Biochemist: This site on RecX, a regulatory protein from Cellvibrionaceae, mixes arginines and glutamates with aliphatic and aromatic side chains. How does a minibinder cover the greasy parts while satisfying the charges between them?

The target sequence is MNDPKATQPENFRDLYNKAIELLARREHSQAELREKLKRKFECTDADIAQVLARLVELGYQCDQRFAVAFTRERLYRGLGERRIIQELKFKGINASIGEAILAEQAQGDFAAEILIERTWRKKFKAIPQDQKERAKQYRFLQYRGFGGDDISRLFERLKCMPDDDW

The starting binder, our first reference, is DDDEIERIIRRIKRKILRIAKRAGNEEALEIVKRILNGEDDDDYYYSYYYAELRKIIYAAFFLIYNALQ

The two are predicted to dock like this:
Amino acid sequence: MNDPKATQPENFRDLYNKAIELLARREHSQAELREKLKRKFECTDADIAQVLARLVELGYQCDQRFAVAFTRERLYRGLGERRIIQELKFKGINASIGEAILAEQAQGDFAAEILIERTWRKKFKAIPQDQKERAKQYRFLQYRGFGGDDISRLFERLKCMPDDDW
Amino acid sequence: DDDEIERIIRRIKRKILRIAKRAGNEEALEIVKRILNGEDDDDYYYSYYYAELRKIIYAAFFLIYNALQ
């Protein structure tokens, strides 16, 4: 207890400077910054907490902005909502925040039915012709984070589409 | 046009570097260079112009913080 790695002027400065370099690249969650700073520096949880509190106060770090940017980029890559929620949880963002962001962002070109079809068309060239191929395509879309109902509705839509929509 | 925007970005970066150099702190200057040059791996893809603007903004944040110490 008597010699903690409490934030000192130089410890604070080194942690702060590194955090700014990381944030200049992209948004980071507090959990992500904590992990990277602990890996880079010999520091205490109290040291990091002081730096993070200052970055939040100044508006340089924000978990909400991180979650918005992260979700937008993952939707752009064609990931489904289930995987995005799971990845956000790994970054320290609880599911309720992720669900609220998806409710706002998964619209228009990123609506679930549009996104799953676009993701499918990037990977596959034909609707499944047998149950073995259907299972293969289903597992891929499930891995990308789409729910079973969305996948089933996609396959039904593909059977009904005119050929020129292919 | 894209060429004009690129010239503006380079001009702003040069101004930031001049400010950092005039401050006389070699460590601060090196940090500003690292921020503006953007060499780390990144899990996200920003548009080119957004990524460059972010680097400029955070370099300015760093210089302001340094000046207030």

Structural biologist: It brings two helices and the loop between them against the target's helices and its loop at Arg26 and Glu27. Every structure and binding effect here is a computational prediction, not a measurement.

Biochemist: What does Asp42Pro do in the binder's loop?

Structural biologist: It is predicted to destabilize the complex greatly. Asp42 has no persistent partner on the target, so contacts don't explain why the variant has no reliable pose. Proline may restrict the loop's shape.

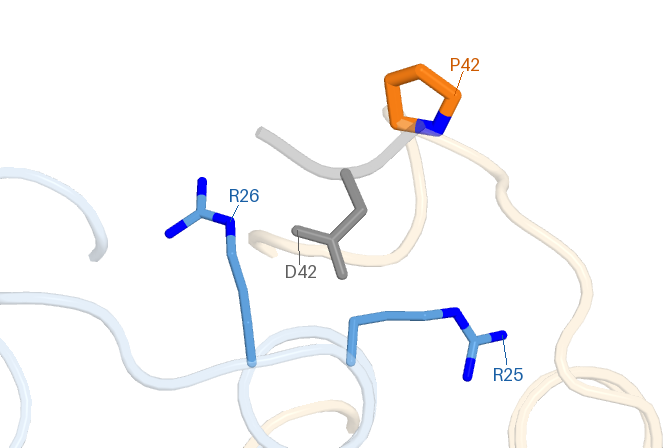
Asp42Pro near the target's Arg25 and Arg26, with the old side chain gray, the new one orange and target residues blue. Each close-up shows one of several predicted models, with close polar atoms joined by dashes; the text counts only contacts that most of the models share.

Biochemist: And Arg54Tyr with Lys55Ile, in helix 3?

Structural biologist: That variant scores far below the reference and cannot be placed with confidence. Arg54 lies against the target's Ala24, Arg26 and Glu27, forms a salt bridge with that glutamate and hydrogen-bonds to the Leu23 backbone. Lys55 only grazes the target. I suspect the lost arginine, though the edits come together.

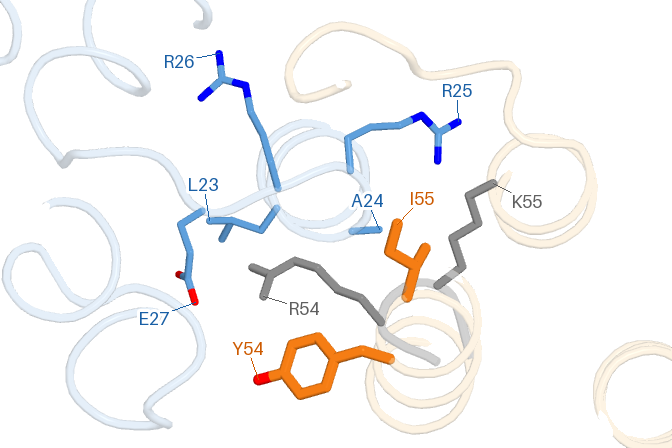
Arg54Tyr and Lys55Ile beside target residues Leu23 through Glu27.

Biochemist: What about Arg34Asn, Tyr46Asp and Lys55Trp together?

Structural biologist: They come out far behind in the prediction, with no dependable pose. Arg34, in helix 2, pairs with the target's Glu21, while the loop's Tyr46 rests on the target's Arg26 and hydrogen-bonds to its Glu27 backbone. Shorter replacements may reach neither site, and tryptophan adds bulk, so the blame can't be assigned.

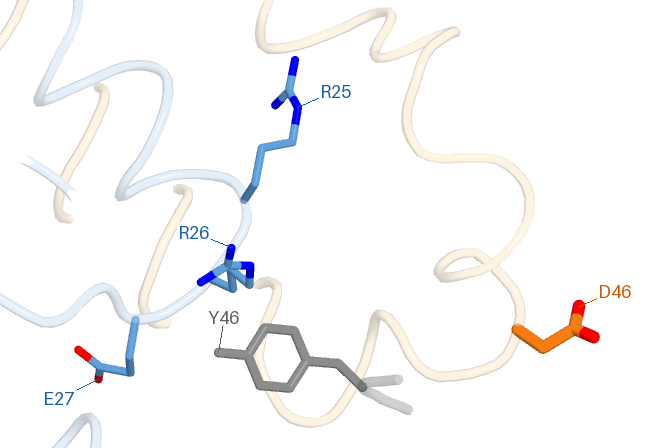
Tyr46Asp with the target's Arg25, Arg26 and Glu27.

Biochemist: How do Glu27Phe and Ile35Lys fare in helix 2?

Structural biologist: The pair is predicted to destabilize the complex severely, leaving its arrangement uncertain. The binder's Glu27 forms a salt bridge with the target's Arg13, which phenylalanine cannot do. Ile35 packs against the target's Glu21, and its backbone hydrogen-bonds to Arg25, so lysine might bring like charges together.

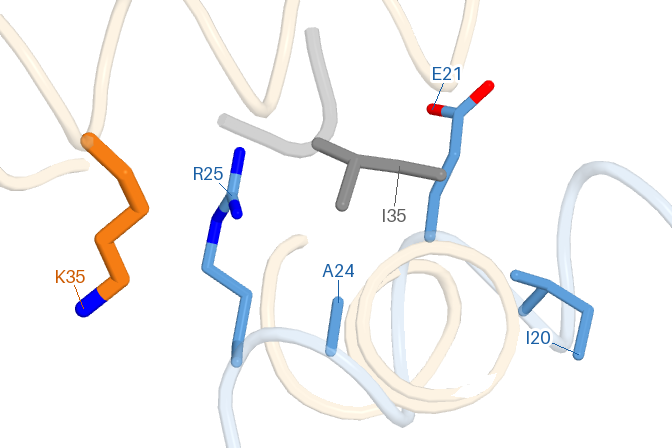
Ile35Lys among the target's Ile20, Glu21, Ala24 and Arg25.

Biochemist: What about Tyr46Glu alone?

Structural biologist: It scores far below the reference, and no convincing pose emerges. An acid beside the target's Arg26 sounds attractive, but it gives up the ring lying on that arginine and the hydrogen bond donated to the target's Glu27 backbone. Charge apparently cannot replace those.

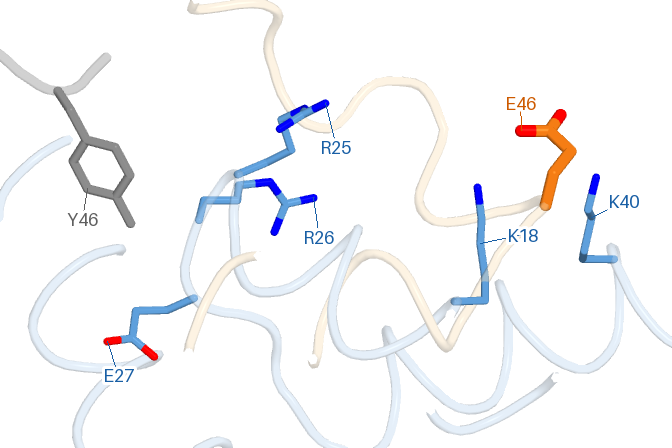
Tyr46Glu near the target's Arg25, Arg26 and Glu27.

Biochemist: Suppose we combine Tyr44Val, Phe61Tyr and Phe62Leu.

Structural biologist: The prediction puts that far behind, without a trustworthy pose. The loop's Tyr44 spans the target's Arg26, Phe70 and Glu73, a surface valine probably cannot cover. In helix 3, Phe61 meets the target's Tyr60, and Phe62 skims its Asn17 and Ile20. No edit is isolated.

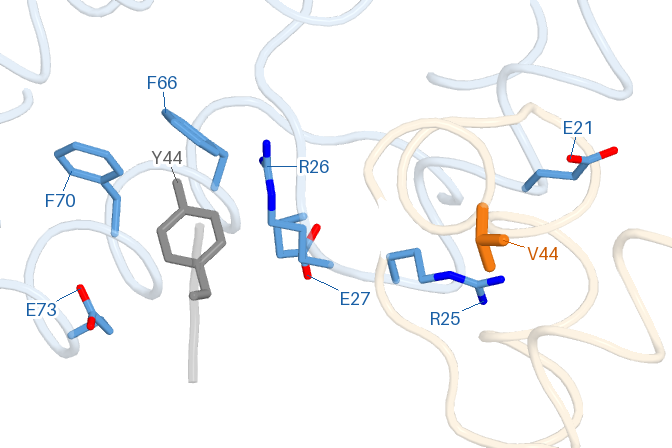
Tyr44Val facing the target's Arg26, Phe70 and Glu73.

Biochemist: And Glu39Pro with Phe61Met?

Structural biologist: These are predicted to stabilize the complex, and the variant becomes the reference. Loop position 39 goes from brushing the target's Arg25 to hydrogen-bonding with it through the binder's backbone. Met61 still packs on the target's Tyr60 and adds a backbone hydrogen bond. A flexible side chain may let the helix settle better, but either edit could be responsible.

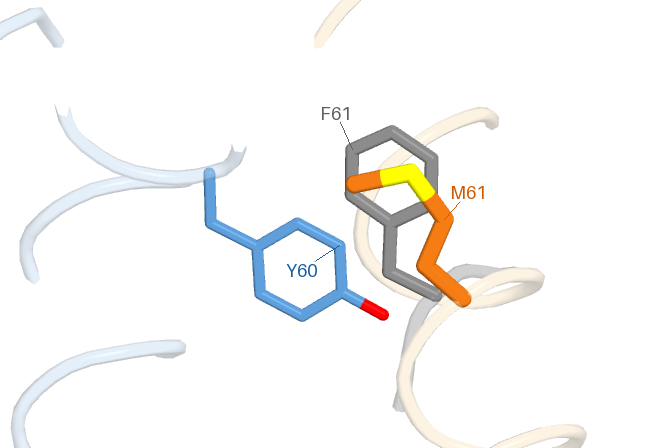
Phe61Met beside the target's Tyr60.

Biochemist: From there, what do Glu27Arg and Arg54Tyr do?

Structural biologist: They score far below the new reference, with the binder's placement unresolved. Arginine at binder position 27 would face the target's Arg13, turning attraction into likely repulsion, while Tyr54 cannot form a salt bridge with the target's Glu27. Either could be costly.

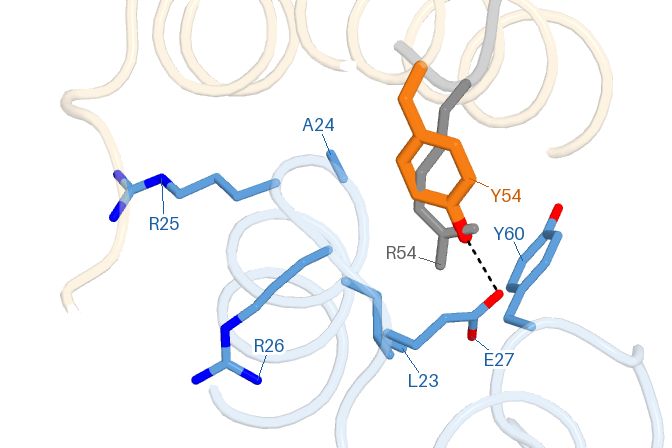
Arg54Tyr with target residues Leu23 through Glu27 and Tyr60.

Biochemist: What if we keep the charge, with Arg54Lys?

Structural biologist: Even that is predicted to destabilize the complex greatly, and the pose becomes unreliable. Arginine's flat guanidinium can donate hydrogen bonds in several directions, serving both the target's Glu27 and its Leu23 backbone. Lysine is shorter and ends in a compact amine. I infer that geometry matters here beyond charge.

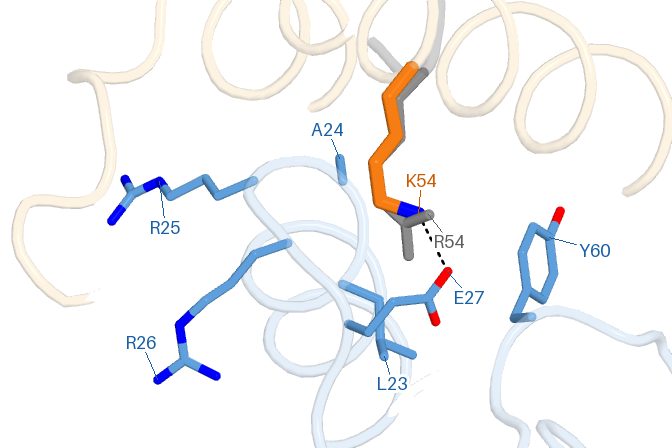
Arg54Lys with target residues Leu23 through Glu27 and Tyr60.

Biochemist: How about Arg34Ala with Ile35Lys?

Structural biologist: That comes out far behind in the prediction, again lacking a credible pose. Alanine removes the salt bridge to the target's Glu21, and lysine puts a charge where Ile35 now packs on the target's Ala24. A neighboring lysine seems no substitute for Arg34, though their separate effects are unknown.

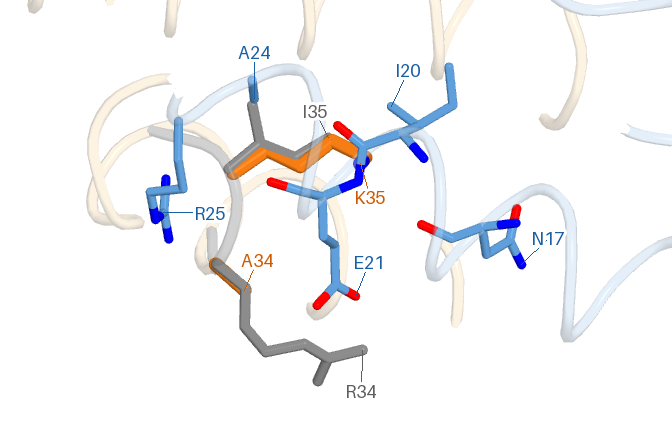
Arg34Ala and Ile35Lys near the target's Glu21, Ala24 and Arg25.

Biochemist: What happens with Met61Ala?

Structural biologist: It scores above the reference and takes its place. Alanine still touches the target's Tyr60, though the backbone hydrogen bond goes. Elsewhere, Tyr65 gains packing on the target's Phe12, the Tyr45 backbone bonds to the target's Glu73, and Ile31 shifts from the target's Asn17 to Glu21. The binder's Glu27 loses its salt bridge to Arg13 but also escapes the like charge of Asp14. Less bulk at 61 may allow the whole binder to reseat.

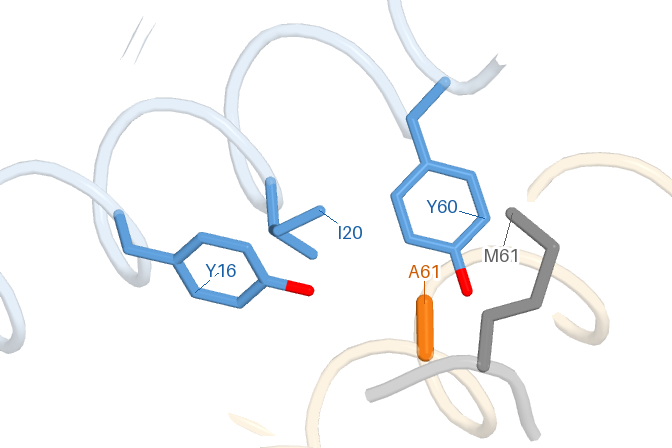
Met61Ala near the target's Tyr16, Ile20 and Tyr60.

Biochemist: And Pro39Glu, Tyr45Pro and Phe62Leu together?

Structural biologist: This variant comes out ahead in the prediction, so all three carry forward. Leu62 packs on the target's Ile20 as well as Asn17, where phenylalanine packed only on Asn17; the branched side chain may fit better. Glu39 keeps the backbone bond to the target's Arg25, while Pro45 loses the one to Glu73. Ile31 regains the target's Asn17, and the binder's Glu27 is again near Asp14. The credit can't be divided.

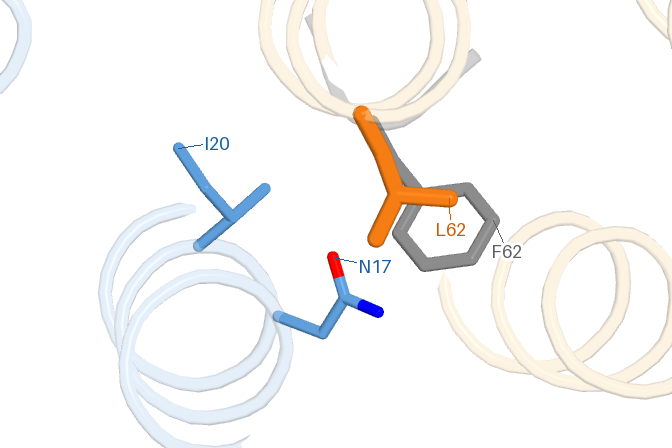
Phe62Leu beside the target's Asn17 and Ile20.

Biochemist: What do Glu27Asp, Tyr58Val and Asn66Leu give?

Structural biologist: A large predicted destabilization, with no well-defined pose. Tyr58, in helix 3, covers the target's Ile20, Leu23, Ala24 and Tyr60 and hydrogen-bonds to the Tyr60 backbone. Valine has neither that reach nor the hydroxyl. Leucine cannot keep Asn66's hydrogen bond to the target's Asn17, and aspartate may fall short of Arg13, which the binder's Glu27 pairs with again in this reference.

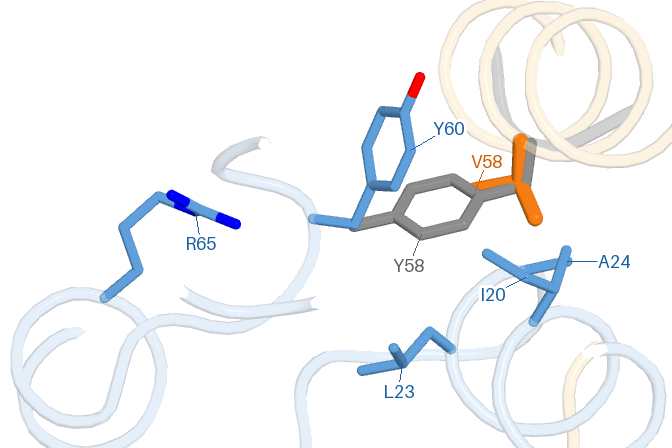
Tyr58Val among the target's Ile20, Leu23, Ala24 and Tyr60.

Biochemist: How about Tyr44Phe, Ala61Pro and Tyr65Phe?

Structural biologist: They score far below the reference, and the docking is uncertain. Tyr44 now rests on the target's Arg26, Ala69, Phe70 and Glu73, and Tyr65 on its Phe12, Arg13 and Tyr16. Both rings remain, minus their hydroxyls. Proline beside the target's Tyr60 could distort helix 3, which is plausible but not isolated.

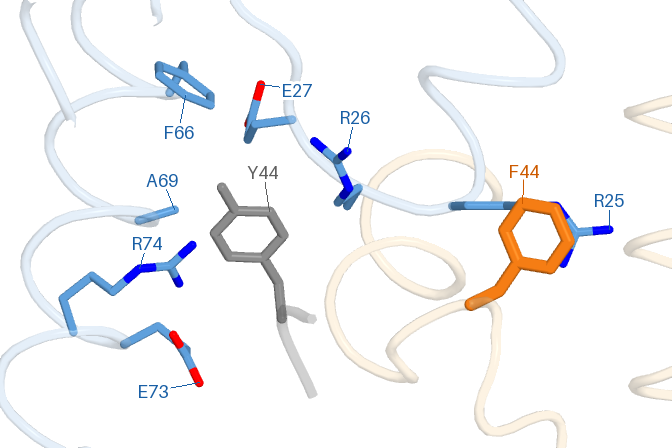
Tyr44Phe near the target's Arg26, Ala69 and Glu73.

Biochemist: And Asp43Glu with Tyr50Ala?

Structural biologist: The prediction leaves this pair far behind, with no pose to rely on. The loop's Asp43 forms a salt bridge with the target's Arg77, and a longer acid might misalign it. Tyr50 hardly meets the target's Glu27, but could support the binder's own structure. The contacts don't settle it.

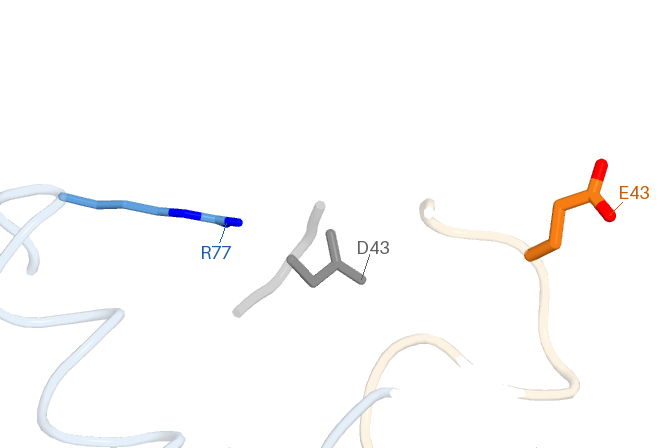
Asp43Glu beside the target's Arg77.

Biochemist: What about Tyr50Arg, Lys55His and Tyr65Phe?

Structural biologist: These are predicted to destabilize the complex greatly, although a pose remains. Phe65 keeps the packing on the target's Phe12, Arg13 and Tyr16, His55 grazes its Ala24 as lysine did, and Arg50 loses only a faint touch on its Glu27. Such small contact changes don't explain the loss.

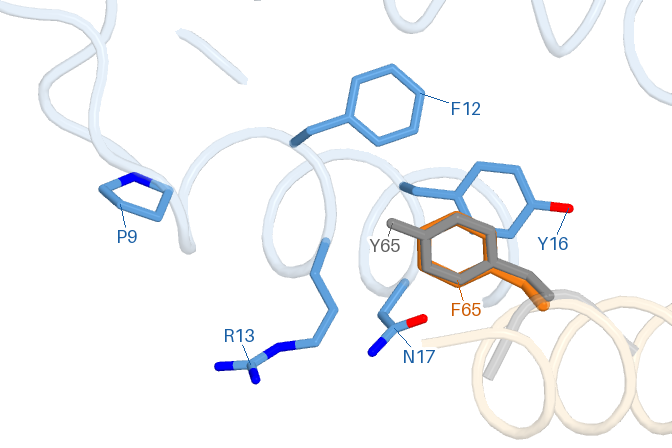
Tyr65Phe near the target's Phe12, Arg13 and Tyr16.

Biochemist: And Glu39Pro with Tyr65Phe?

Structural biologist: That scores about level with the reference, which stays. Phe65 keeps the same partners, and Pro39 adds packing to its backbone bond with the target's Arg25. Pro45 gains packing on the target's Glu73, while Asp41 loses packing on its Arg26. The Tyr65 hydroxyl looks dispensable, which points toward the other edits in the earlier variants containing Phe65.

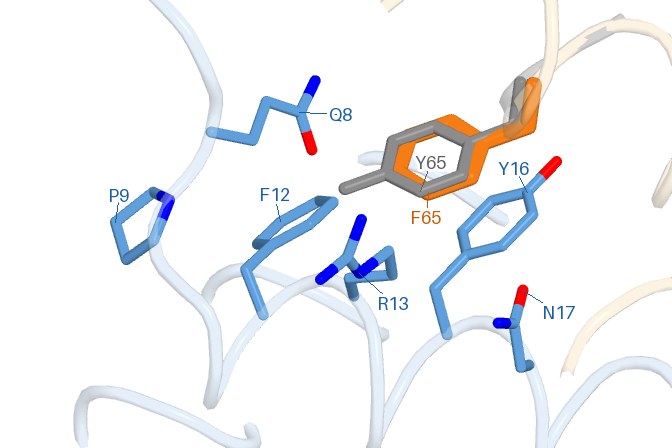
Tyr65Phe with the target's Pro9, Phe12, Arg13 and Tyr16.

Biochemist: Which design is best overall?

Structural biologist: The one carrying Tyr45Pro, Phe61Ala and Phe62Leu, with position 39 back to glutamate. It scores far above the start, and its predicted interface is confident.

Its sequence is DDDEIERIIRRIKRKILRIAKRAGNEEALEIVKRILNGEDDDDYPYSYYYAELRKIIYAAALLIYNALQ

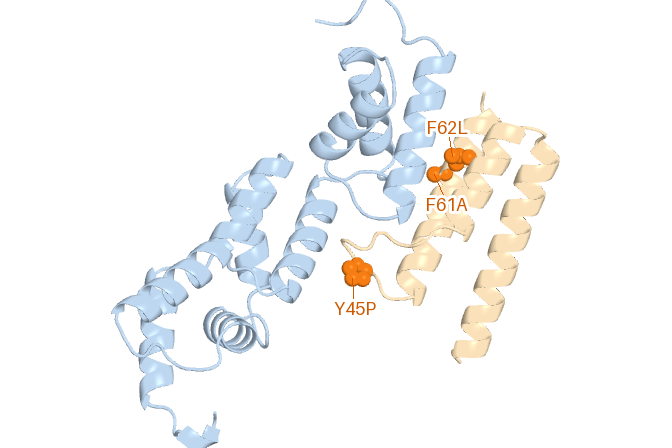
The final complex, with the target pale blue, the binder pale orange and side chains that differ from the start as orange spheres.

Biochemist: So what does this target want from a binder?

Structural biologist: The predictions favor arginine at binder position 54, engaging the target's Glu27 and nearby backbone, and tyrosine at 46, lying on the target's Arg26. Single edits support both. Combined edits suggest keeping Tyr44 against the target's Phe70, Tyr58 over its Ile20 and Leu23, Ile35 against its Ala24, and Asn66 bonded to its Asn17. They also suggest preserving the charge pairs from binder Glu27, Arg34 and Asp43 to target Arg13, Glu21 and Arg77, respectively.

Along helix 3, the predictions favor a small side chain at 61 and accommodate leucine at 62 and either aromatic ring tried at 65. They disfavor lysine at 54, an acid at 46 and proline at 42, and less directly lysine at 35, proline at 61 and replacing Tyr50. Matching charge alone appears insufficient here, because the favored side chains also bring the shape and hydrogen bonds that fit the target's surface.